Binder design against a ComF family protein from Fructilactobacillus

Target sequence: MKSFKLINQSLYSYDGVIKEYIDRYKFQGDYRLRKLVATQITELIKKYEVVVPIPINQVTMGVRKFNQVTGWLEEVNYTMVLTAKPKLKAQFQKNRSERLQTQQPFAMNEKYVEMIKQKQICLVDDIYTTGTTLHHAAQLLLDNGAQSVRSITLAR

Starting binder: MTKEEKKIVQAQQGAFFKYLMKKIDELGDDYSDEEFDKLLEMQKSFLKELAEKHNGSEEDFLIQ

Structure prediction before any mutation:
């Protein structure tokens, strides 16, 4: 985990306005709101060789019906390089904080393993909090041969 | 740009996003694509002018 420092850049501070945006877009499903962020993000990520959205798992997709991140990337050639593992619920809750912190929540989509080798990668996600999720994603890409990984988020 | 100039630019960007969310609220839940597209054009113009005013690009506004 400590082998690199992830450089993340965010469009906004995570405040009440951004919380309202996320509620309406991500949770209430006002899909038109994706365009407010797409306008800003499309030009910023053009300098990267491979754009990798953070995936949502199949349970979340079944409820929400869309990935909030790929909605911002409709004008971008992005690649779903990572897949989200199902969340492990209710198992071994004792000592689980340590296990969950060290568990890799993502897997490589084997179709794209060769695509990312020696490439400058941009991860895209909605909110940067502790950075743990993004750090896990970046570590997996670096372990599979990415030259570099940076991330862009809506807010932090 | 200087650290202080960057803070000013980031605050202006945030305030404009807040303004856009207010304009969307004023349109209500049943706004047309045309009404929304006008707000997107305002956003594009604002971001472009802000970058030009500071002799920079939108990347210079990012929070790290």
């Amino acid at each position: 985990m400590k082998s690199f420092k992830l450089i993340n850049q965010s469009l906004y501070s995570y405040d009440g306005v951004i919380k309202e945006y996320i509620d309406r877009y991500k949770f209430q499903g006002d899909y038109r709101l994706r365009k407010l962020v797409a306008t800003q993000i499309t030009e910023l990520i053009k300098k990267y060789e491979v754009v990798v959205p953070i995936p949502i798992n199949q349970v979340t997709m079944g409820v929400r019906k869309f990935n909030q991140v790929t909605g911002w990337l409709e004008e971008v050639n992005y690649t779903m390089v990572l897949t989200a593992k199902p969340k492990l619920k209710a198992q071994f809750q004792k000592n689980r904080s340590e296990r969950l912190q060290t568990q890799q929540p993502f897997a490589m989509n084997e179709k794209y393993v060769e695509m990312i080798k020696q490439k400058q990668i941009c991860l895209v996600d909605d909110i940067y909090t502790t950075g743990t999720t993004l750090h896990h994603a970046a570590q997996l890409l670096l372990d599979n041969g990415a030259q570099s990984v940076r991330s862009i988020t809506l807010a932090r | 740009m200087t650290k202080e100039e960057k803070k000013i630019v980031q605050a202006q960007q945030g305030a404009f996003f807040k303004y856009l969310m207010k304009k969307i609220d004023e349109l209500g839940d049943d706004y047309s694509d045309e009404e929304f597209d006008k707000l997107l054009e305002m956003q594009k113009s604002f971001l472009k002018e802000l970058a030009e005013k500071h002799n920079g690009s939108e990347e210079d506004f990012l929070i790290q």

All structures and outcomes here are computed predictions, and none was measured in a laboratory.

Round 1. Problem: Would you expect Y31R/I63F to help the starting binder engage the target? Solution: No, predicted engagement seems unaffected. In the binder's middle loop, Arg31 still lies against target Arg32, but loses the tyrosine's hydrogen bonds and brings two positive charges together. In the tail, Phe63 keeps the backbone hydrogen bond to target Ser10 and adds contact with Leu11. The starting design remains the current lead.

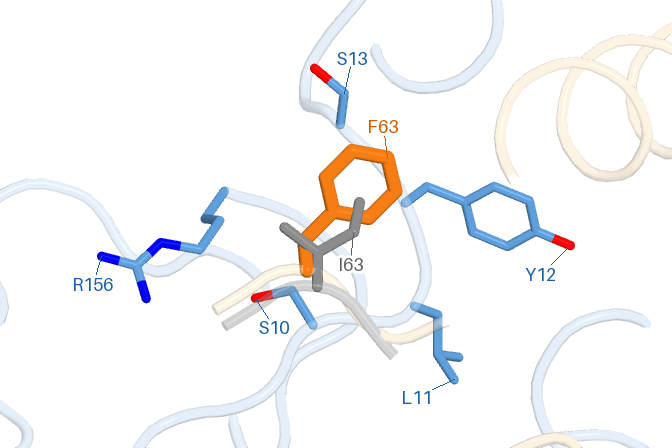
I63F beside target Ser10, Leu11, Tyr12, Ser13 and Arg156, with the old side chain gray, the new one orange and target residues blue. The close-ups each come from a single predicted structure, whose polar contacts are dashed; the text follows the consensus of the predictions, so the two can differ.

Round 2. Problem: State how Y31H/S32D alters the predicted interaction. Solution: It leaves the interaction essentially unaltered. His31 rests against target Arg32 without the tyrosine's hydrogen bonds to that residue and Asp30, suggesting that those bonds are dispensable. Binder Ser32 only grazed the target, and Asp32 finds no lasting partner. Neither mutation is kept.

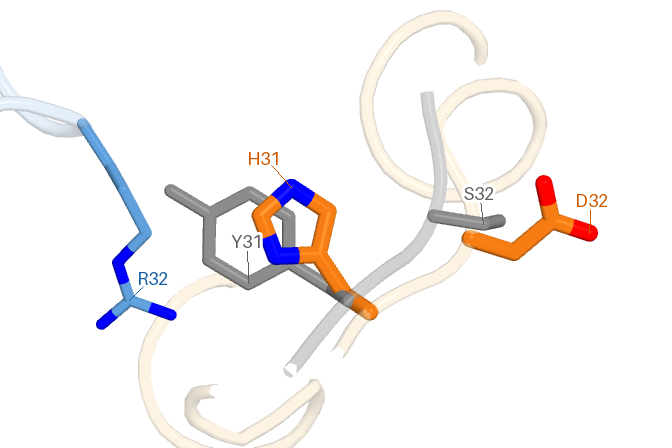
Y31H/S32D near target Arg32, with the old binder laid onto the new pose.

Round 3. Problem: What is the expected binding outcome of L20F/E58D? Solution: Probably diminished binding. Phe20, in the binder's first helix, meets target Leu36 more fully than leucine did, and Asp58 in the tail settles against target Leu44. However, binder Ile24 loses target Leu36, and binder Gln43 loses target Thr39. The larger ring may displace its neighbours, but neither mutation is tested alone. Both are dropped.

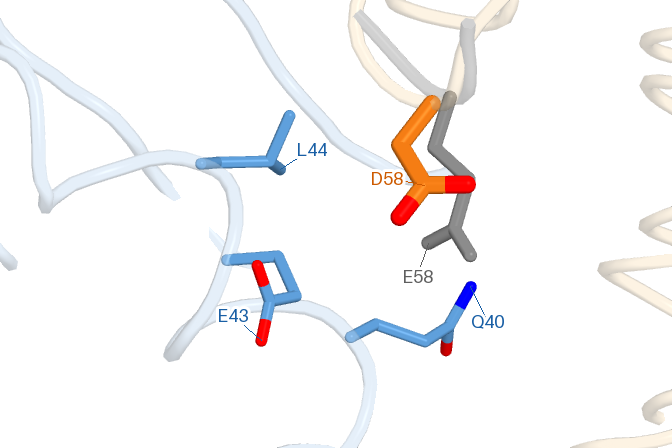
E58D beside target Gln40, Glu43 and Leu44.

Round 4. Problem: Does G14Q/E58L improve complementarity at the modelled interface? Solution: Yes, predicted binding improves. Gly14, in the first helix, had no side chain to offer. Gln14 reaches a target loop, contacting Tyr12 and Ser13 and hydrogen bonding to Asp15 and the Ser13 backbone. Leu58 nestles against target Glu43 and Leu44, a partly hydrophobic, partly acidic surface that plausibly suits it better than glutamate. Either mutation could contribute, and the pair becomes the current lead.

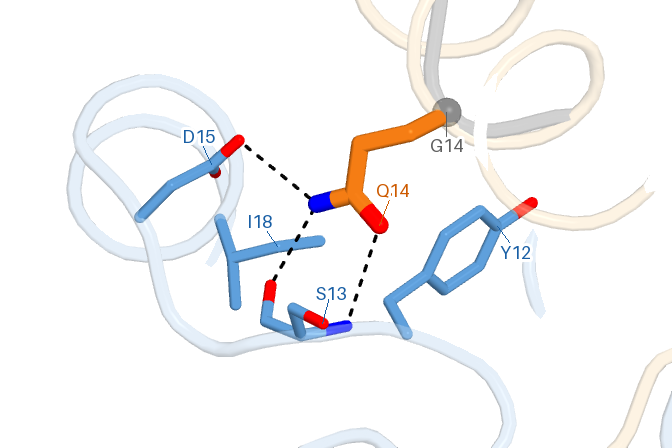
G14Q beside target Tyr12, Ser13, Asp15 and Ile18.

Round 5. Problem: If the Q64D variant were made, would it be expected to lose grip on the target? Solution: No, its predicted grip stays about the same. The binder's last residue goes from skimming the surface to hydrogen bonding with target Gln9 and, through its backbone, Arg156. Bonds at an exposed chain end may gain little over bonds to water. Gln64 stays.

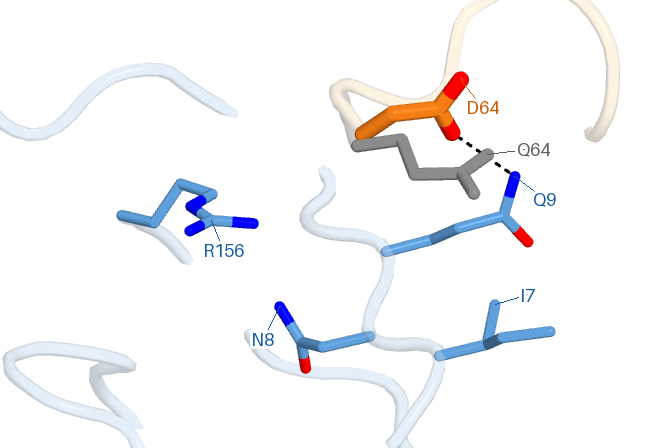
Q64D beside target Ile7, Asn8, Gln9 and Arg156.

Round 6. Problem: True or false: with D37Y, the binder is predicted to bind less well than the current lead. Solution: False; it should bind about as well. Position 37, in the second helix, only brushes target Lys35 with either side chain, so it probably lies outside the working interface. Binder Leu58 and Glu59 lose some contacts without an evident cost. The mutation is not kept.

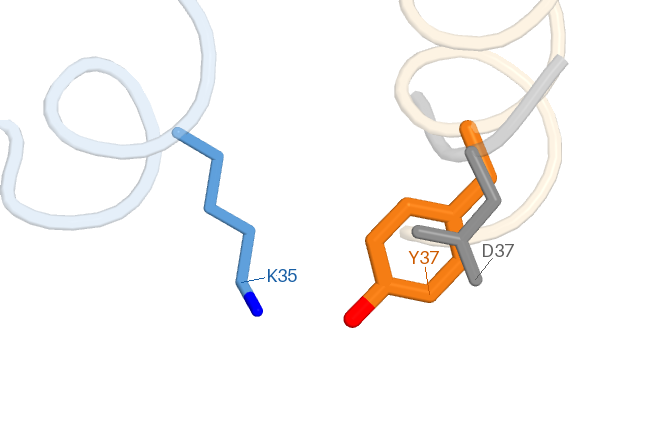
D37Y near target Lys35.

Round 7. Problem: Would you expect Q14K/L40A to help the binder engage the target? Solution: No, it should hinder engagement. Lys14 looks well accommodated, hydrogen bonding to target Ser13 and forming a salt bridge with Asp15. In the second helix, though, Ala40 is too short to keep the leucine's contacts with target Lys35 and Leu36. That lost packing is a plausible cause, although the two effects cannot be separated. Both are dropped.

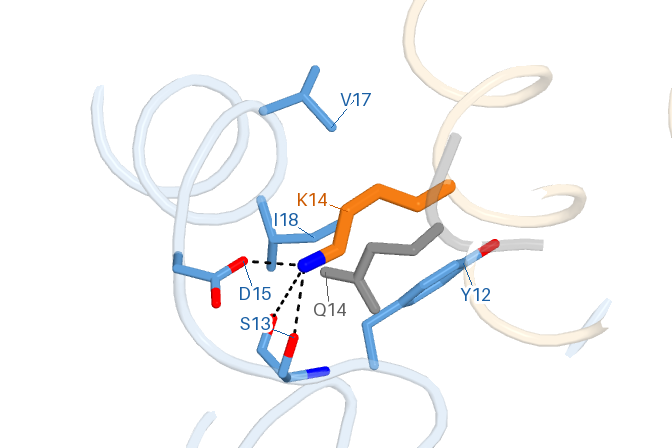
Q14K beside target Tyr12, Ser13, Asp15, Val17 and Ile18.

Round 8. Problem: State how Q43S/I63Y alters the modelled interaction. Solution: It makes no appreciable difference. Ser43, in the second helix, gives up the glutamine's contacts with target Leu36 and Thr39. Tyr63 preserves the backbone pairing with target Ser10, as phenylalanine did, consistent with a bond that needs no particular side chain. Both changes may be tolerated, or they may offset each other. The current lead stands.

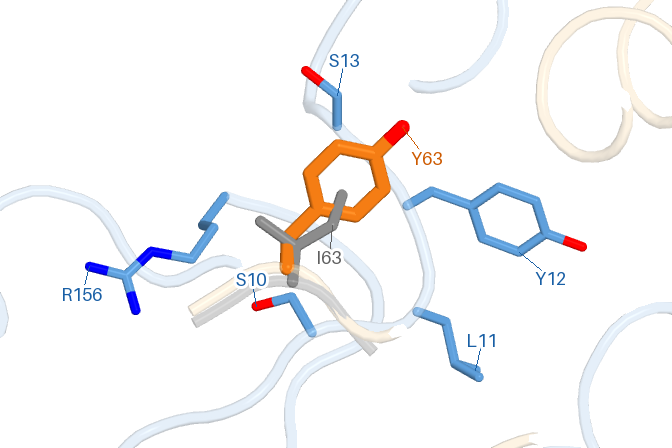
I63Y beside target Ser10, Leu11, Tyr12, Ser13 and Arg156.

Round 9. Problem: What is the expected binding outcome of Y31D? Solution: Probably weaker binding. Asp31 loses hold of target Arg32 despite their opposite charges. Binder Ser32 and Asp33 also lose their hydrogen bond and salt bridge to that arginine. Tyrosine, arginine and histidine all lay against it, so position 31 seems to need a sizeable, flat group, and nearby target Asp30 may also repel an acid. Tyr31 stays.

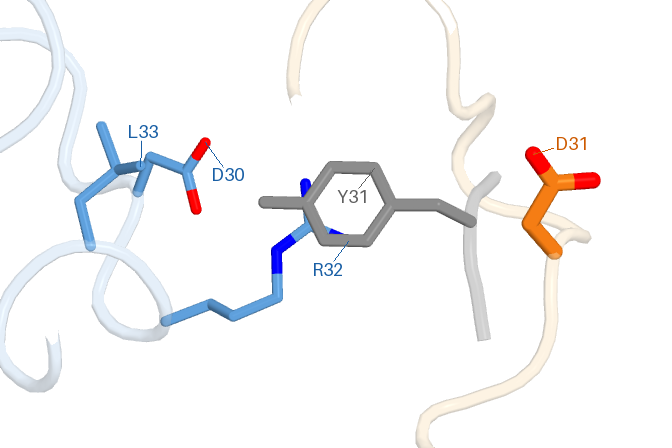
Y31D near target Asp30, Arg32 and Leu33.

Round 10. Problem: Does Q13R improve complementarity in the model? Solution: Yes, binding is predicted to improve. Like the glutamine, Arg13 in the first helix lies against target Tyr12 and hydrogen bonds to Gln40 and the Leu11 backbone, so its contacts alone do not explain the gain. Binder Leu58 now also reaches target Leu11 and Gln40, which may reflect a better seated tail. Q13R joins G14Q/E58L in the current lead.

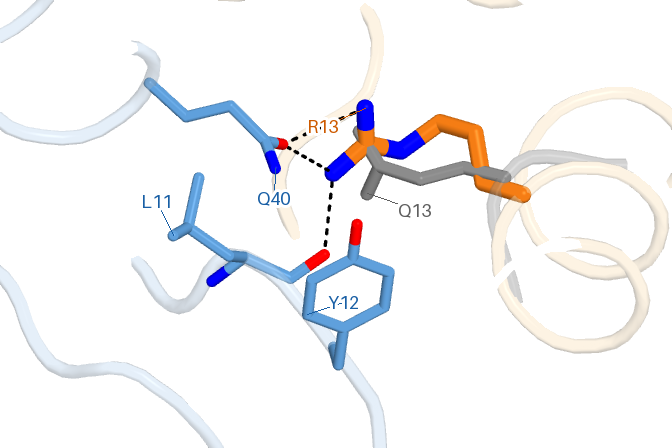
Q13R beside target Leu11, Tyr12 and Gln40.

Round 11. Problem: Would an L62F variant be expected to lose grip on the target? Solution: Yes, its predicted grip loosens. In the tail, Phe62 keeps target Leu11 and Leu44 but loses Gln9, while binder Leu58 comes away from target Leu11, Gln40 and Leu44. This shared hydrophobic patch may fit two leucines more comfortably than a leucine and a rigid ring. Leu62 stays.

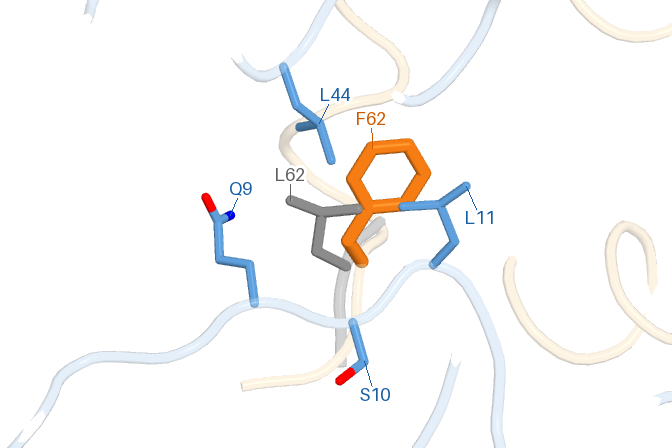
L62F beside target Gln9, Ser10, Leu11 and Leu44.

Round 12. Problem: True or false: with Q14A/L58E, predicted binding falls below that of the current lead. Solution: True, it should bind less well. Ala14 cannot make the glutamine's hydrogen bonds to target Ser13 and Asp15. Glu58 abandons the leucine's contacts with target Leu11, Gln40, Glu43 and Leu44. Either loss could account for the result, and both mutations are dropped.

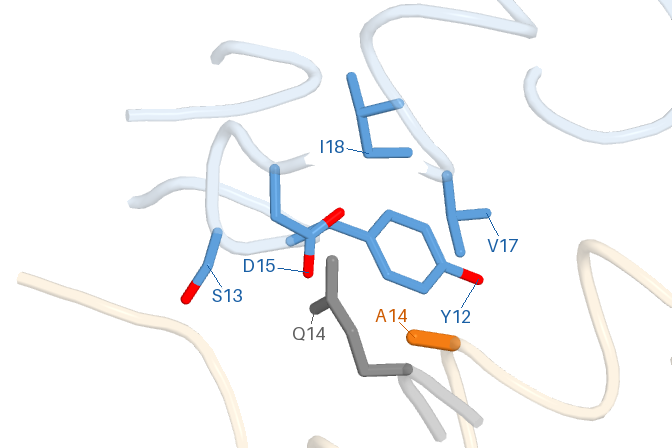
Q14A beside target Tyr12, Ser13, Asp15, Val17 and Ile18.

Round 13. Problem: Would you expect D25K to help the binder engage the target? Solution: No, predicted engagement is about the same. Asp25, in the first helix, forms a salt bridge with target Arg24 but sits near negatively charged Glu20. Lys25 pairs with that glutamate instead. With both charges on offer, the target apparently accepts either partner. Asp25 stays.

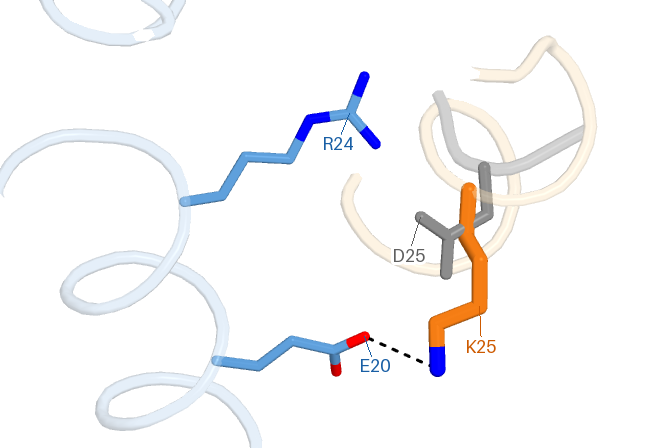
D25K beside target Glu20 and Arg24.

Round 14. Problem: State how Q14A alone alters the predicted interaction. Solution: The interaction is diminished. Ala14 only skims target Tyr12 and Val17, and the hydrogen bonds to Asp15 and the Ser13 backbone disappear. This isolates the value of Gln14, which probably lies in its reach and polar tip. It also means that round 12 cannot establish a separate benefit from Leu58. Gln14 stays.

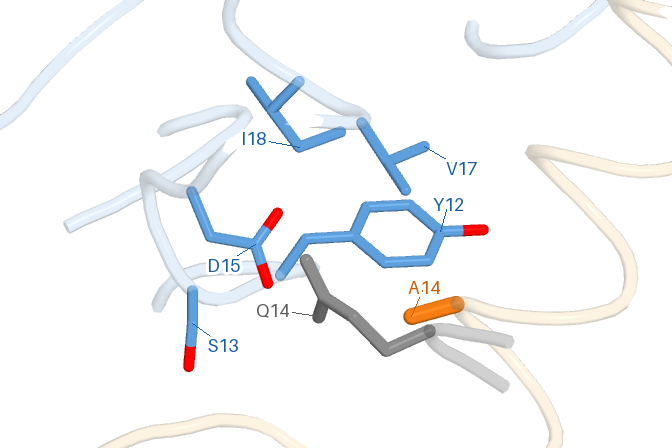
Q14A near target Tyr12, Ser13, Asp15, Val17 and Ile18.

Round 15. Problem: What is the expected binding outcome of R13E/Q43K? Solution: Probably reduced binding. Glu13 loses the arginine's hydrogen bonds to target Gln40 and the Leu11 backbone. Unlike glutamine or arginine, a carboxylate cannot donate to a backbone carbonyl. Lys43 gains hydrogen bonds to target Tyr12 and Gln40, making position 13 the likelier cause, though this is not isolated. Neither mutation is kept.

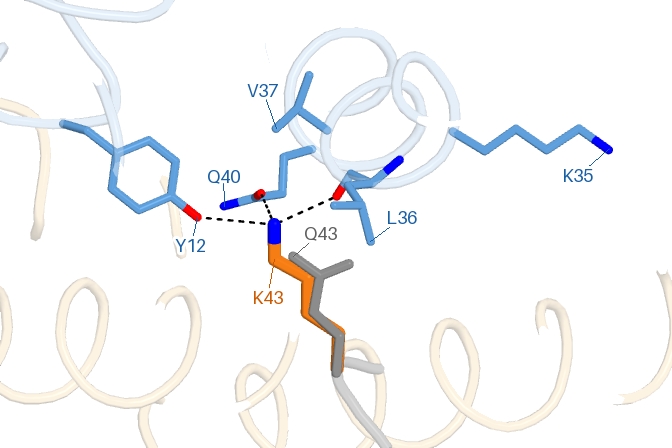
Q43K beside target Tyr12, Lys35, Leu36, Val37 and Gln40.

Round 16. Problem: Does E59L improve complementarity at the modelled interface? Solution: No, predicted binding worsens. The tail loses its salt bridge to target Lys47. Leu59 moves against target Glu43 and Leu44, while binder Leu58 loses target Leu11, Gln40 and Leu44. The adjacent leucines may compete for one surface, whereas glutamate has a partner of its own. Glu59 stays.

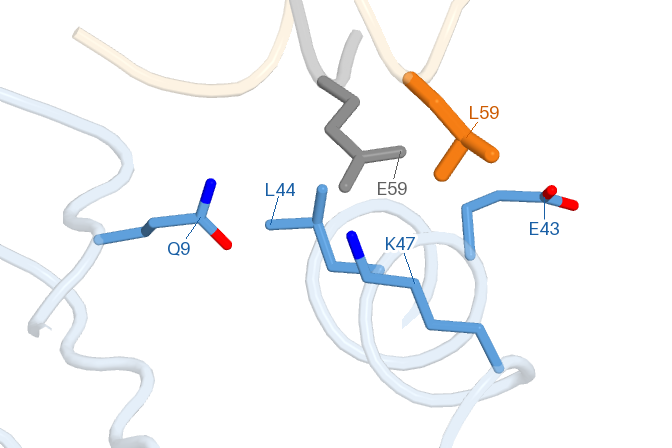
E59L beside target Gln9, Glu43, Leu44 and Lys47.

The best design overall is the round 10 lead, Q13R/G14Q/E58L. Its interface is modelled with confidence, and it is predicted to bind far better than the starting design.

Final binder: MTKEEKKIVQAQRQAFFKYLMKKIDELGDDYSDEEFDKLLEMQKSFLKELAEKHNGSLEDFLIQ

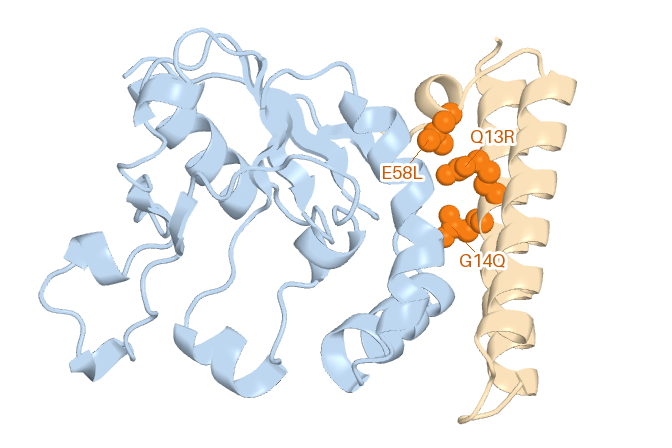
The final complex, with the target pale blue, the binder pale orange and the side chains that differ from the start as orange spheres.

Against the target loop from Leu11 to Asp15, the predictions favor long hydrogen bond donors, with arginine at binder position 13 and glutamine at 14. Beside them, binder Phe17, Met21, Ile24, Phe36 and Leu40 cover the target's helical face around Tyr21, Leu33 and Leu36. Their hydrophobic character looks worth preserving, although none was mutated alone. Binder position 31 appears to need a group large enough to rest against target Arg32.

In the binder's tail, the predictions favor Leu62 against target Leu11 and Leu44, and Glu59 paired with target Lys47. Leu58 shares the hydrophobic patch, though its own benefit is unproven. Position 63 keeps its backbone bond to target Ser10 with isoleucine or an aromatic residue, and the changes tried at binder positions 25, 37 and 64 matter little.

The predictions argue against binder Ala14, Asp31, Leu59 and Phe62. Glu13, Phe20, Ala40 and an acid at 58 are also suspect, but only on the evidence of paired mutations.